The target is Hcp from Acidobacteriota, the protein that forms the tube of a type VI secretion system. The site considered here is a stretch of β-sheet and its neighbouring loops.

Target sequence: MAIADMFLKVQGVTGEAGDAEHKGEIEVVSWSWGMQASTSVATGQATGKATINELHIVKRVDQSSPTLMTYLRSNKRISQAQLTVRKAGKEPLEYFKIELENVRVTSFKAESEGPELVEHVCLGFSKVTVSYTPQDATGARGGGANVFVADVHSGS

Starting 80-residue minibinder: GTLRISRDGDIMTKLWESDKGTLSRRVVLLQKKNNFVRLNAEFSVDKDGNRTLEMSGRPLEDISEEEATRIALEIINAPN

Structure prediction before any mutation:
Amino acid sequence: MAIADMFLKVQGVTGEAGDAEHKGEIEVVSWSWGMQASTSVATGQATGKATINELHIVKRVDQSSPTLMTYLRSNKRISQAQLTVRKAGKEPLEYFKIELENVRVTSFKAESEGPELVEHVCLGFSKVTVSYTPQDATGARGGGANVFVADVHSGS
Amino acid sequence: GTLRISRDGDIMTKLWESDKGTLSRRVVLLQKKNNFVRLNAEFSVDKDGNRTLEMSGRPLEDISEEEATRIALEIINAPN
């Protein structure tokens, strides 16, 4: 039995994760996120506001799929969503998290990838918090979380 | 350019800085068992000063711990 290690919790949405710590969350196949900013090389000054991209999730079809479609169609405001990346094992560690506030489903695409049905879901938001918890040389917790926070509307 | 490699638990980090001002950082996470997760974080600055951060996570295929370690070392040791 494969052990899922990436989970997406979306307020009001039930997925099919069976994990004891993430029961009912969405199992995530892959994800991507990024941001960019322009800076003039000649002056060293930023030429525009940083652009914070939406969170892109790849997941398999599950019971969350029709709920997410409904939320897209209705432009539902979701108070919170959280992506958790966990190292499984004897000492499991949730070493990387992306927390989102004031979330909306902005895109939903279903497609077949060979024998599998996958869904691409994009989440827009007004605030993002990225957390990384370091590991020591053995892979156990090596310190407290390092945190990045940005408010998309305020430019911070 | 300059190459720096460091290790923090199951995380191996490769930092490469080109003579043209491009800076890249690649992070490879090694987890035991069949559910290896590849957390990639790449930060770059192009010749015009545009800064980009791209992050992603995906599982590696079902492979042995030894093979996953070999792949991670190849990525860290590869020329930029």
């Amino acid at each position: 039995m494969a052990i899922a290690d990436m989970f997406l919790k979306v307020q009001g949405v039930t997925g099919e994760a069976g994990d004891a710590e993430h029961k009912g969350e969405i199992e995530v196949v892959s994800w991507s996120w990024g941001m960019q900013a322009s800076t003039s090389v000649a002056t060293g000054q930023a030429t525009g506001k940083a652009t914070i991209n939406e969170l892109h999730i790849v997941k398999r079809v599950d019971q969350s799929s029709p709920t997410l479609m409904t939320y897209l169609r209705s432009n539902k405001r979701i108070s919170q969503a959280q992506l958790t990346v966990r190292k499984a094992g004897k000492e499991p560690l949730e070493y990387f998290k992306i927390e989102l506030e004031n979330v909306r489903v902005t895109s939903f695409k279903a497609e077949s990838e060979g024998p599998e049905l996958v869904e691409h879901v994009c989440l827009g938001f007004s605030k993002v918090t990225v957390s990384y918890t370091p590991q020591d040389a053995t892979g156990a917790r090596g310190g407290g979380a390092n945190v990045f926070v940005a408010d998309v509307h305020s430019g911070s | 350019g300059t190459l720096r490699i460091s290790r923090d638990g199951d995380i191996m980090t490769k930092l490469w800085e080109s003579d043209k001002g491009t800076l890249s950082r690649r992070v490879v996470l090694l987890q035991k068992k069949n559910n290896f997760v590849r957390l990639n974080a790449e930060f770059s600055v192009d010749k015009d000063g545009n800064r980009t951060l791209e992050m992603s996570g995906r599982p590696l295929e079902d492979i042995s711990e030894e093979e996953a370690t070999r792949i991670a070392l190849e990525i860290i040791n590869a020329p930029n």

All structures and outcomes here are model predictions, and experiments might show otherwise. Each step alters the working design, the best binder so far, and is compared with it. Substituted residues always belong to the binder, and the residues they contact belong to the target.

Q: Gly57, in strand 5, has no assignable contacts because the starting design lacks a reliable pose. True or false: Gly57→Trp is predicted to bind less tightly.

A: True, and it is dropped. The variant has no reliable pose either, so the comparison is uncertain and contacts cannot explain it.

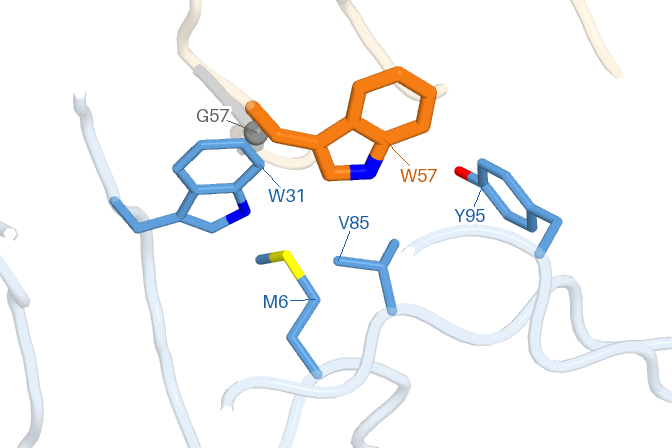
Gly57→Trp with target Met6, Trp31, Val85 and Tyr95; close-ups show old side chains in gray, new ones in orange and target residues in blue. Here and below, any dashes link polar atoms that lie close in one sampled model; the text follows the consensus of the predictions, so the two can differ.

Q: Lys32, in strand 3, and Val37 and Arg38, in strand 4, likewise have no known partners. What does Lys32→Asp + Val37→Ile + Arg38→Leu do to the predicted strength of the complex?

A: It strengthens it greatly, and all three are kept. A credible pose emerges: Ile37 packs against Asp5 and Met6, Asp32 meets Ala88 despite the like charge of nearby target Asp5, and Leu38 has no steady partner. No single substitution can be credited.

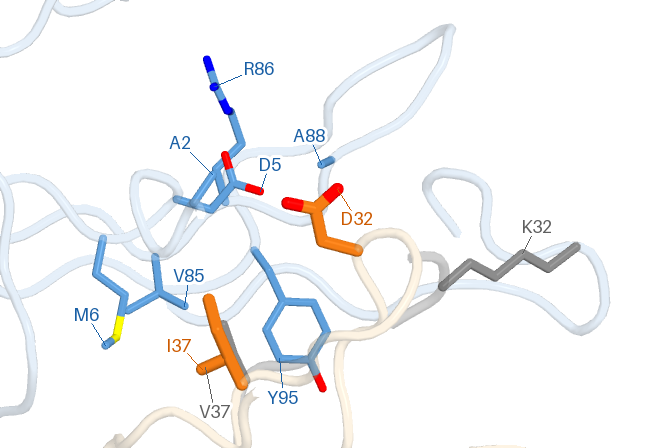
Val37→Ile and Lys32→Asp with target Asp5, Met6 and Ala88.

Q: Asp62 sits in a loop with no lasting target contact. How does Asp62→Thr affect the computed favourability of binding?

A: Hardly at all, so Asp62 stays. Threonine finds no partner either.

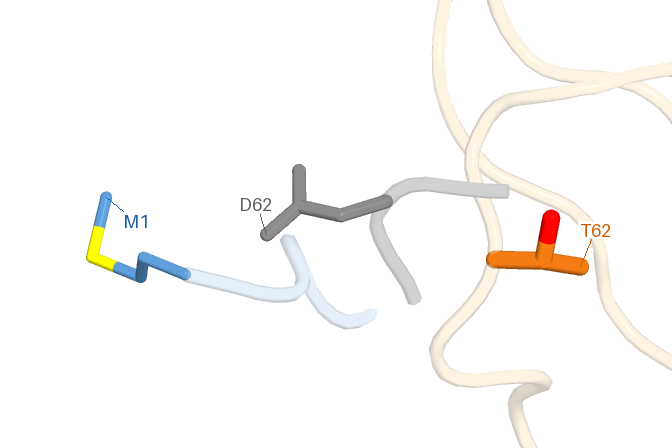
Asp62→Thr with target Met1.

Q: Leu39, in strand 4, packs against Val85 and Tyr95. Is the prediction for Leu39→Trp better, worse or a tie?

A: Better, and it is kept. The large indole meets Trp31, Phe96 and Tyr132, probably filling this aromatic patch more fully than leucine could. Binder Ser6 and Arg7 also gain hydrogen bonds to the target's Asp136–Ala137 backbone, and binder Asp32 no longer sits close to target Asp5.

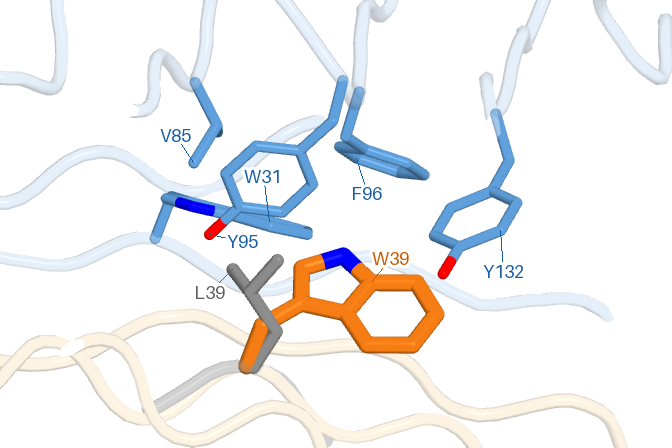
Leu39→Trp with target Trp31, Val85, Tyr95, Phe96 and Tyr132.

Q: Trp39 now lies against Trp31, Phe96 and Tyr132. True or false: Trp39→Ser is expected to bind less tightly.

A: True, by a wide margin, so Trp39 stays. Serine hydrogen-bonds to Tyr95, but the pose shifts and the bonds to Asp136 and Ala137 vanish. The order of tryptophan, leucine, then serine suggests that this position rewards nonpolar bulk.

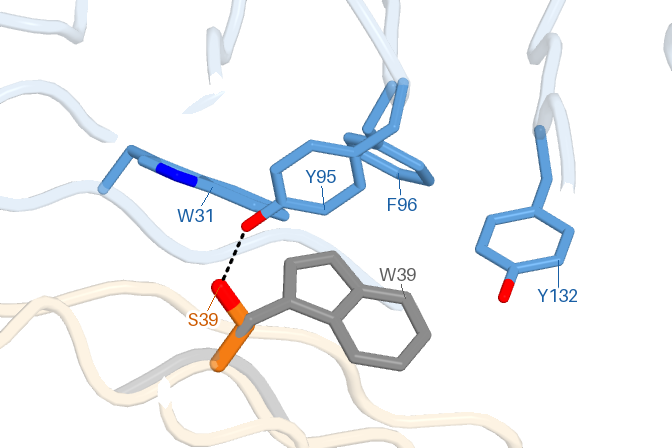
Trp39→Ser with target Trp31, Tyr95, Phe96 and Tyr132.

Q: Pro59, in strand 5, rests on Val29. What does Pro59→Ala do to the modelled strength of the complex?

A: Nothing notable, and Pro59 stays. Alanine, which has the amide hydrogen that proline lacks, forms a backbone hydrogen bond with Val29, and binder Glu61 gains a salt bridge to Arg60. Lost packing, including binder Leu30 against Tyr95, may offset these gains.

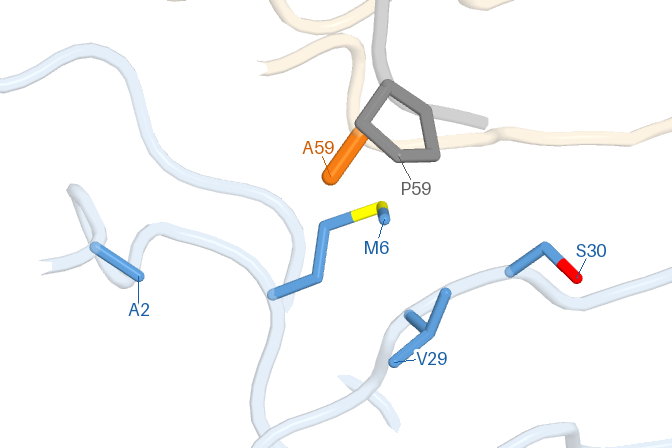
Pro59→Ala with target Val29 and Ser30.

Q: In strand 1, Arg7 shares a backbone hydrogen bond with Ala137, while Asp8 forms a salt bridge with Lys87 and hydrogen-bonds to the backbone of Lys90 and Glu91. Leu53, in strand 5, pairs with and packs against Met35. How does Arg7→Met + Asp8→Tyr + Leu53→Phe affect predicted binding?

A: It becomes far less favourable, with no dependable pose, and the set is discarded. Losing the Asp8 carboxylate is a plausible cause, though it is not tested alone.

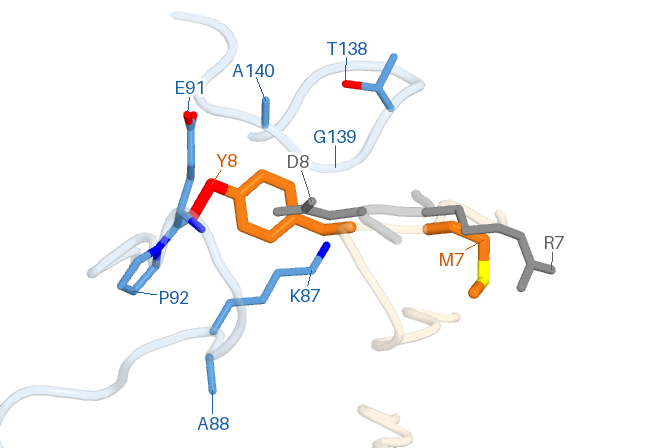
Asp8→Tyr and Arg7→Met with target Lys87, Glu91 and Thr138.

Q: Ser6, in strand 1, hydrogen-bonds to the Asp136 backbone and touches Ala137. Would you tag the prediction for Ser6→Ile better, worse or a tie?

A: Better, and it is carried forward. Isoleucine packs against Gln135. Elsewhere on the binder, Arg4 bonds to the Gln135 backbone, Arg26 reaches Tyr132 and Trp39 adds Tyr95. These gains apparently outweigh the lost serine bond and Arg7's lost bond to Ala137.

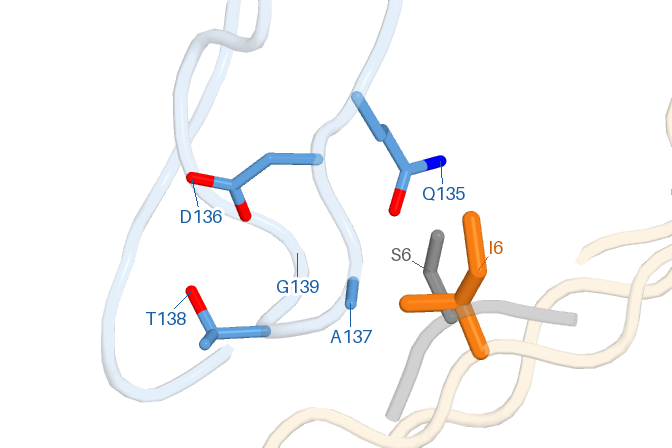
Ser6→Ile with target Gln135, Asp136 and Ala137.

Q: Arg26, in strand 3, lies against Tyr132, and loop residue Lys47 grazes Val41. Arg51, in strand 5, pairs with the Ala37 backbone and hydrogen-bonds to Thr39. True or false: Arg26→Gly + Lys47→Met + Arg51→Lys is predicted to bind less tightly.

A: True, so none is kept. Gly26 and Met47 have no steady partners, Lys51 retains only the backbone bond, and binder Trp39 loses Tyr132. Thinner packing around that tyrosine may contribute, but the effects cannot be separated.

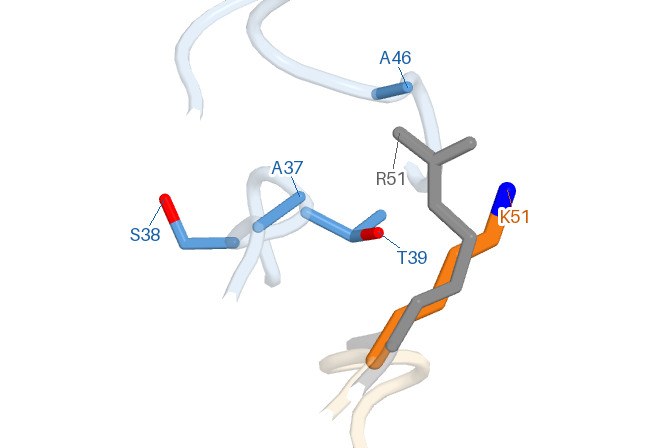
Arg51→Lys with target Ala37, Ser38 and Thr39.

Q: Met55, in strand 5, pairs with the Trp33 backbone and nestles among Trp31, Trp33, Phe96 and Val130. What does Met55→Lys do to the expected strength of the complex?

A: It weakens it severely, leaving no reliable pose, so Met55 stays. Lysine is similarly long and flexible, but burying its charge in this hydrophobic pocket is probably costly.

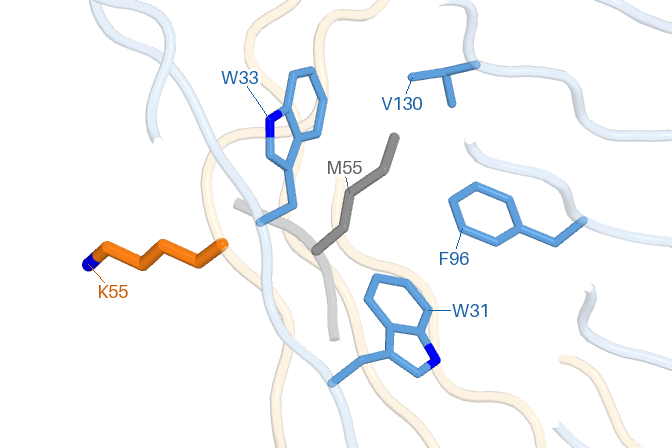
Met55→Lys, overlaid on the working design's pose, with target Trp31, Trp33, Phe96 and Val130.

Q: Thr13, in strand 2, hydrogen-bonds to and packs against Gln135. Loop residue Asp48 brushes Thr39 and Val41, and Ser56, in strand 5, rests on Ser32. How does Thr13→Arg + Asp48→Phe + Ser56→Met affect the computed favourability of binding?

A: It falls sharply, the pose becomes uncertain, and the set is dropped. All three replacements are larger, so crowding is possible, but no one position can be blamed.

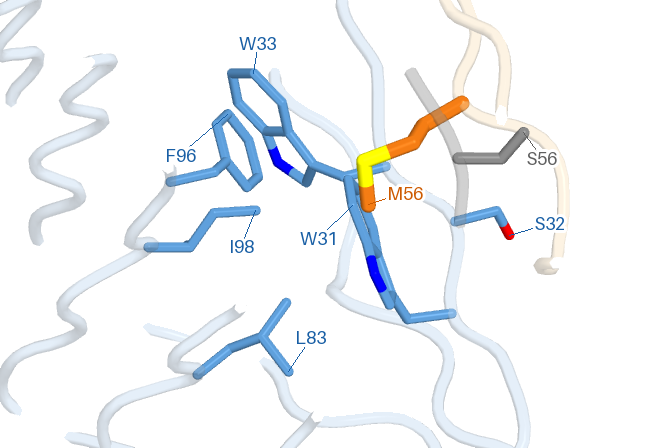
Ser56→Met, overlaid on the working design's pose, with target Trp31, Ser32 and Trp33.

Q: Gln31, in strand 3, only skims Ile3. Is Gln31→Leu predicted to be better, worse or a tie?

A: Worse, so Gln31 stays. Leucine finds no steady partner, and binder Arg26 loses Tyr132, although binder Gly49 gains a bond to Thr39. The effect may be indirect, as the local contacts explain little.

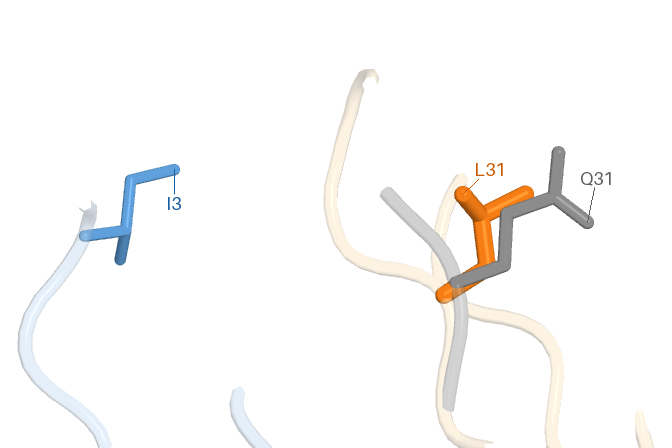
Gln31→Leu with target Ile3.

Q: Glu61, in strand 5, makes only glancing contact with Arg60. True or false: Glu61→Asp is expected to bind less tightly.

A: False; predicted binding is roughly equal, and Glu61 stays. The shorter acid loses a contact that probably contributed little.

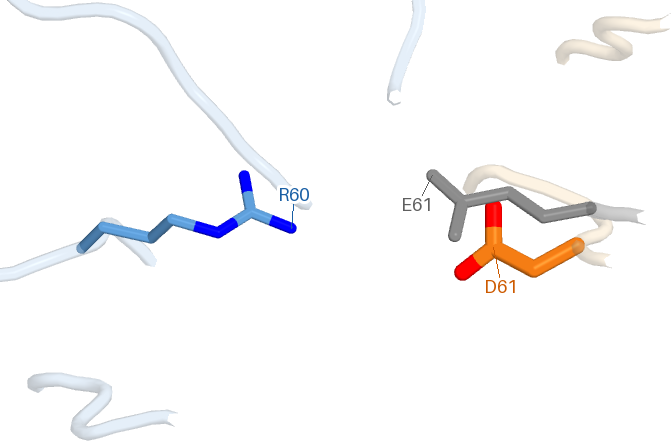
Glu61→Asp with target Arg60.

Q: Asn35, in strand 4, lightly touches Met1 and Ile3. What does Asn35→Val do to the modelled strength of the complex?

A: Very little, so Asn35 stays. Valine merely grazes Met1, suggesting that this position is peripheral.

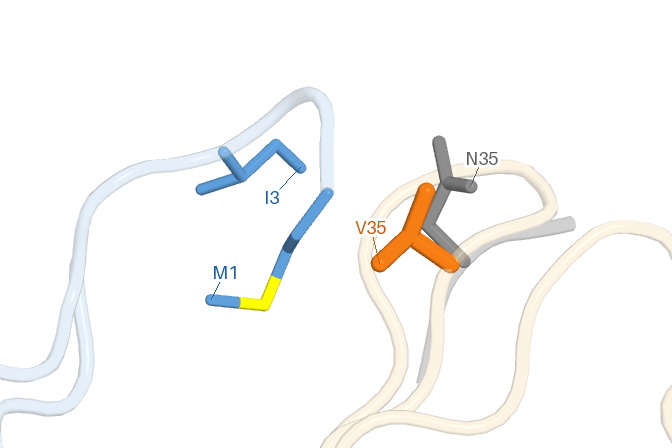
Asn35→Val with target Met1 and Ile3.

Q: Asp8 holds Lys87 and the Gly89–Glu91 loop. In strand 5, Gly49 skims Ala37, Ser38, Thr39 and Val41, while Ser56 rests on Ser32. How does Asp8→His + Gly49→Tyr + Ser56→Phe affect predicted binding?

A: It becomes much less favourable, no trustworthy pose remains, and the set is rejected. Removing the Asp8 charge and enlarging Ser56 have each appeared in an earlier large loss, so both are suspects, though neither is isolated.

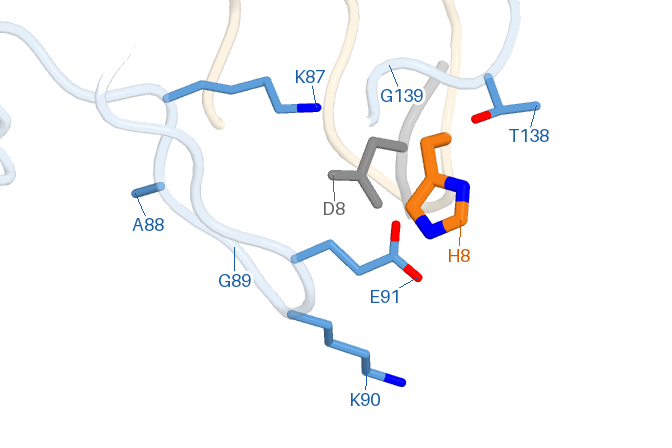
Asp8→His with target Lys87, Gly89, Lys90 and Glu91.

Q: Ile11, in strand 2, packs against Lys87 and Ala88. Which tag fits the prediction for Ile11→Val: better, worse or tie?

A: Tie, and Ile11 stays. Valine keeps both contacts and adds Gly89, so either branched side chain seems adequate.

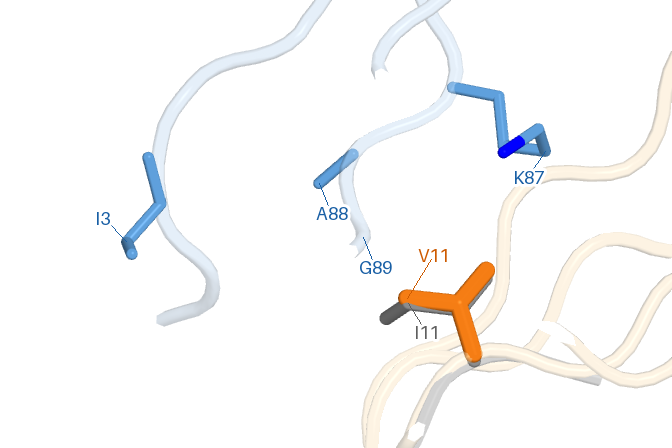
Ile11→Val with target Lys87, Ala88 and Gly89.

Q: Leu30, in strand 3, packs against Lys87 and Tyr95, Arg51 bonds to Ala37 and Thr39, and Pro59 rests on Val29. True or false: Leu30→Tyr + Arg51→Ala + Pro59→Trp is predicted to bind less tightly.

A: True, and none is kept. Tyr30 retains both partners, and Trp59 adds Ile3, Ala4 and a backbone bond with Val29. However, Ala51 loses Thr39, binder Arg4 loses Gln135, binder Asp8 packs less against its loop, and binder Asp32 again nears target Asp5. Together these changes seem to outweigh the added contacts.

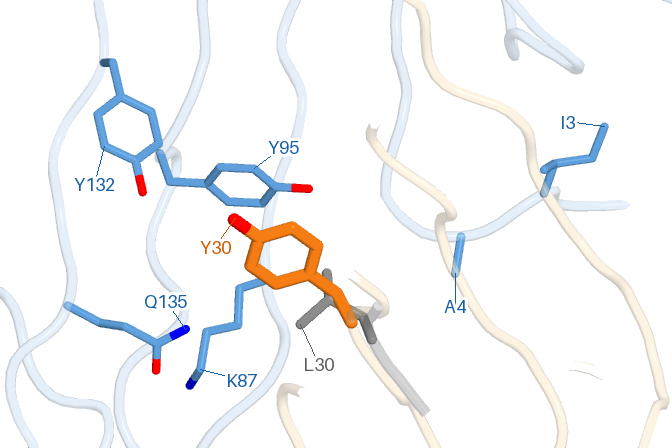
Leu30→Tyr with target Lys87 and Tyr95.

The best design overall carries Ser6→Ile + Lys32→Asp + Val37→Ile + Arg38→Leu + Leu39→Trp. It is predicted to bind far better than the start, with a confidently modelled interface.

Final sequence: GTLRIIRDGDIMTKLWESDKGTLSRRVVLLQDKNNFILWNAEFSVDKDGNRTLEMSGRPLEDISEEEATRIALEIINAPN

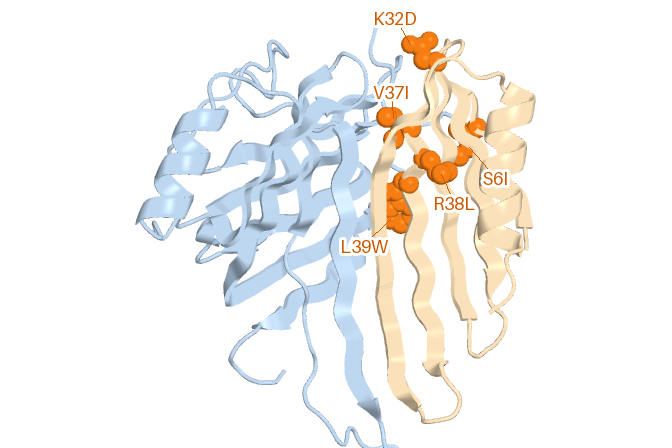
The whole final complex, with the target pale blue, the binder pale orange and side chains that differ from the start as orange spheres.

The predictions favor a binder that extends the target's sheet, with binder residues 51, 53, 55 and 57 pairing along the backbone of target Ala37, Met35, Trp33 and Trp31. Beside that seam, they favor a large aromatic at binder position 39 and an uncharged hydrophobe such as methionine at 55, both meeting target Trp31 and Phe96. Isoleucine at binder position 6 suits target Gln135.

With less certainty, they favor keeping binder Asp8 against target Lys87 and its loop, Arg26 on Tyr132, Arg51 on Thr39, and a small residue at binder position 56. Binder positions 11, 35, 59, 61 and 62 each tolerate a modest substitution. The clearest things to avoid are a charge at 55 and a small polar side chain at 39.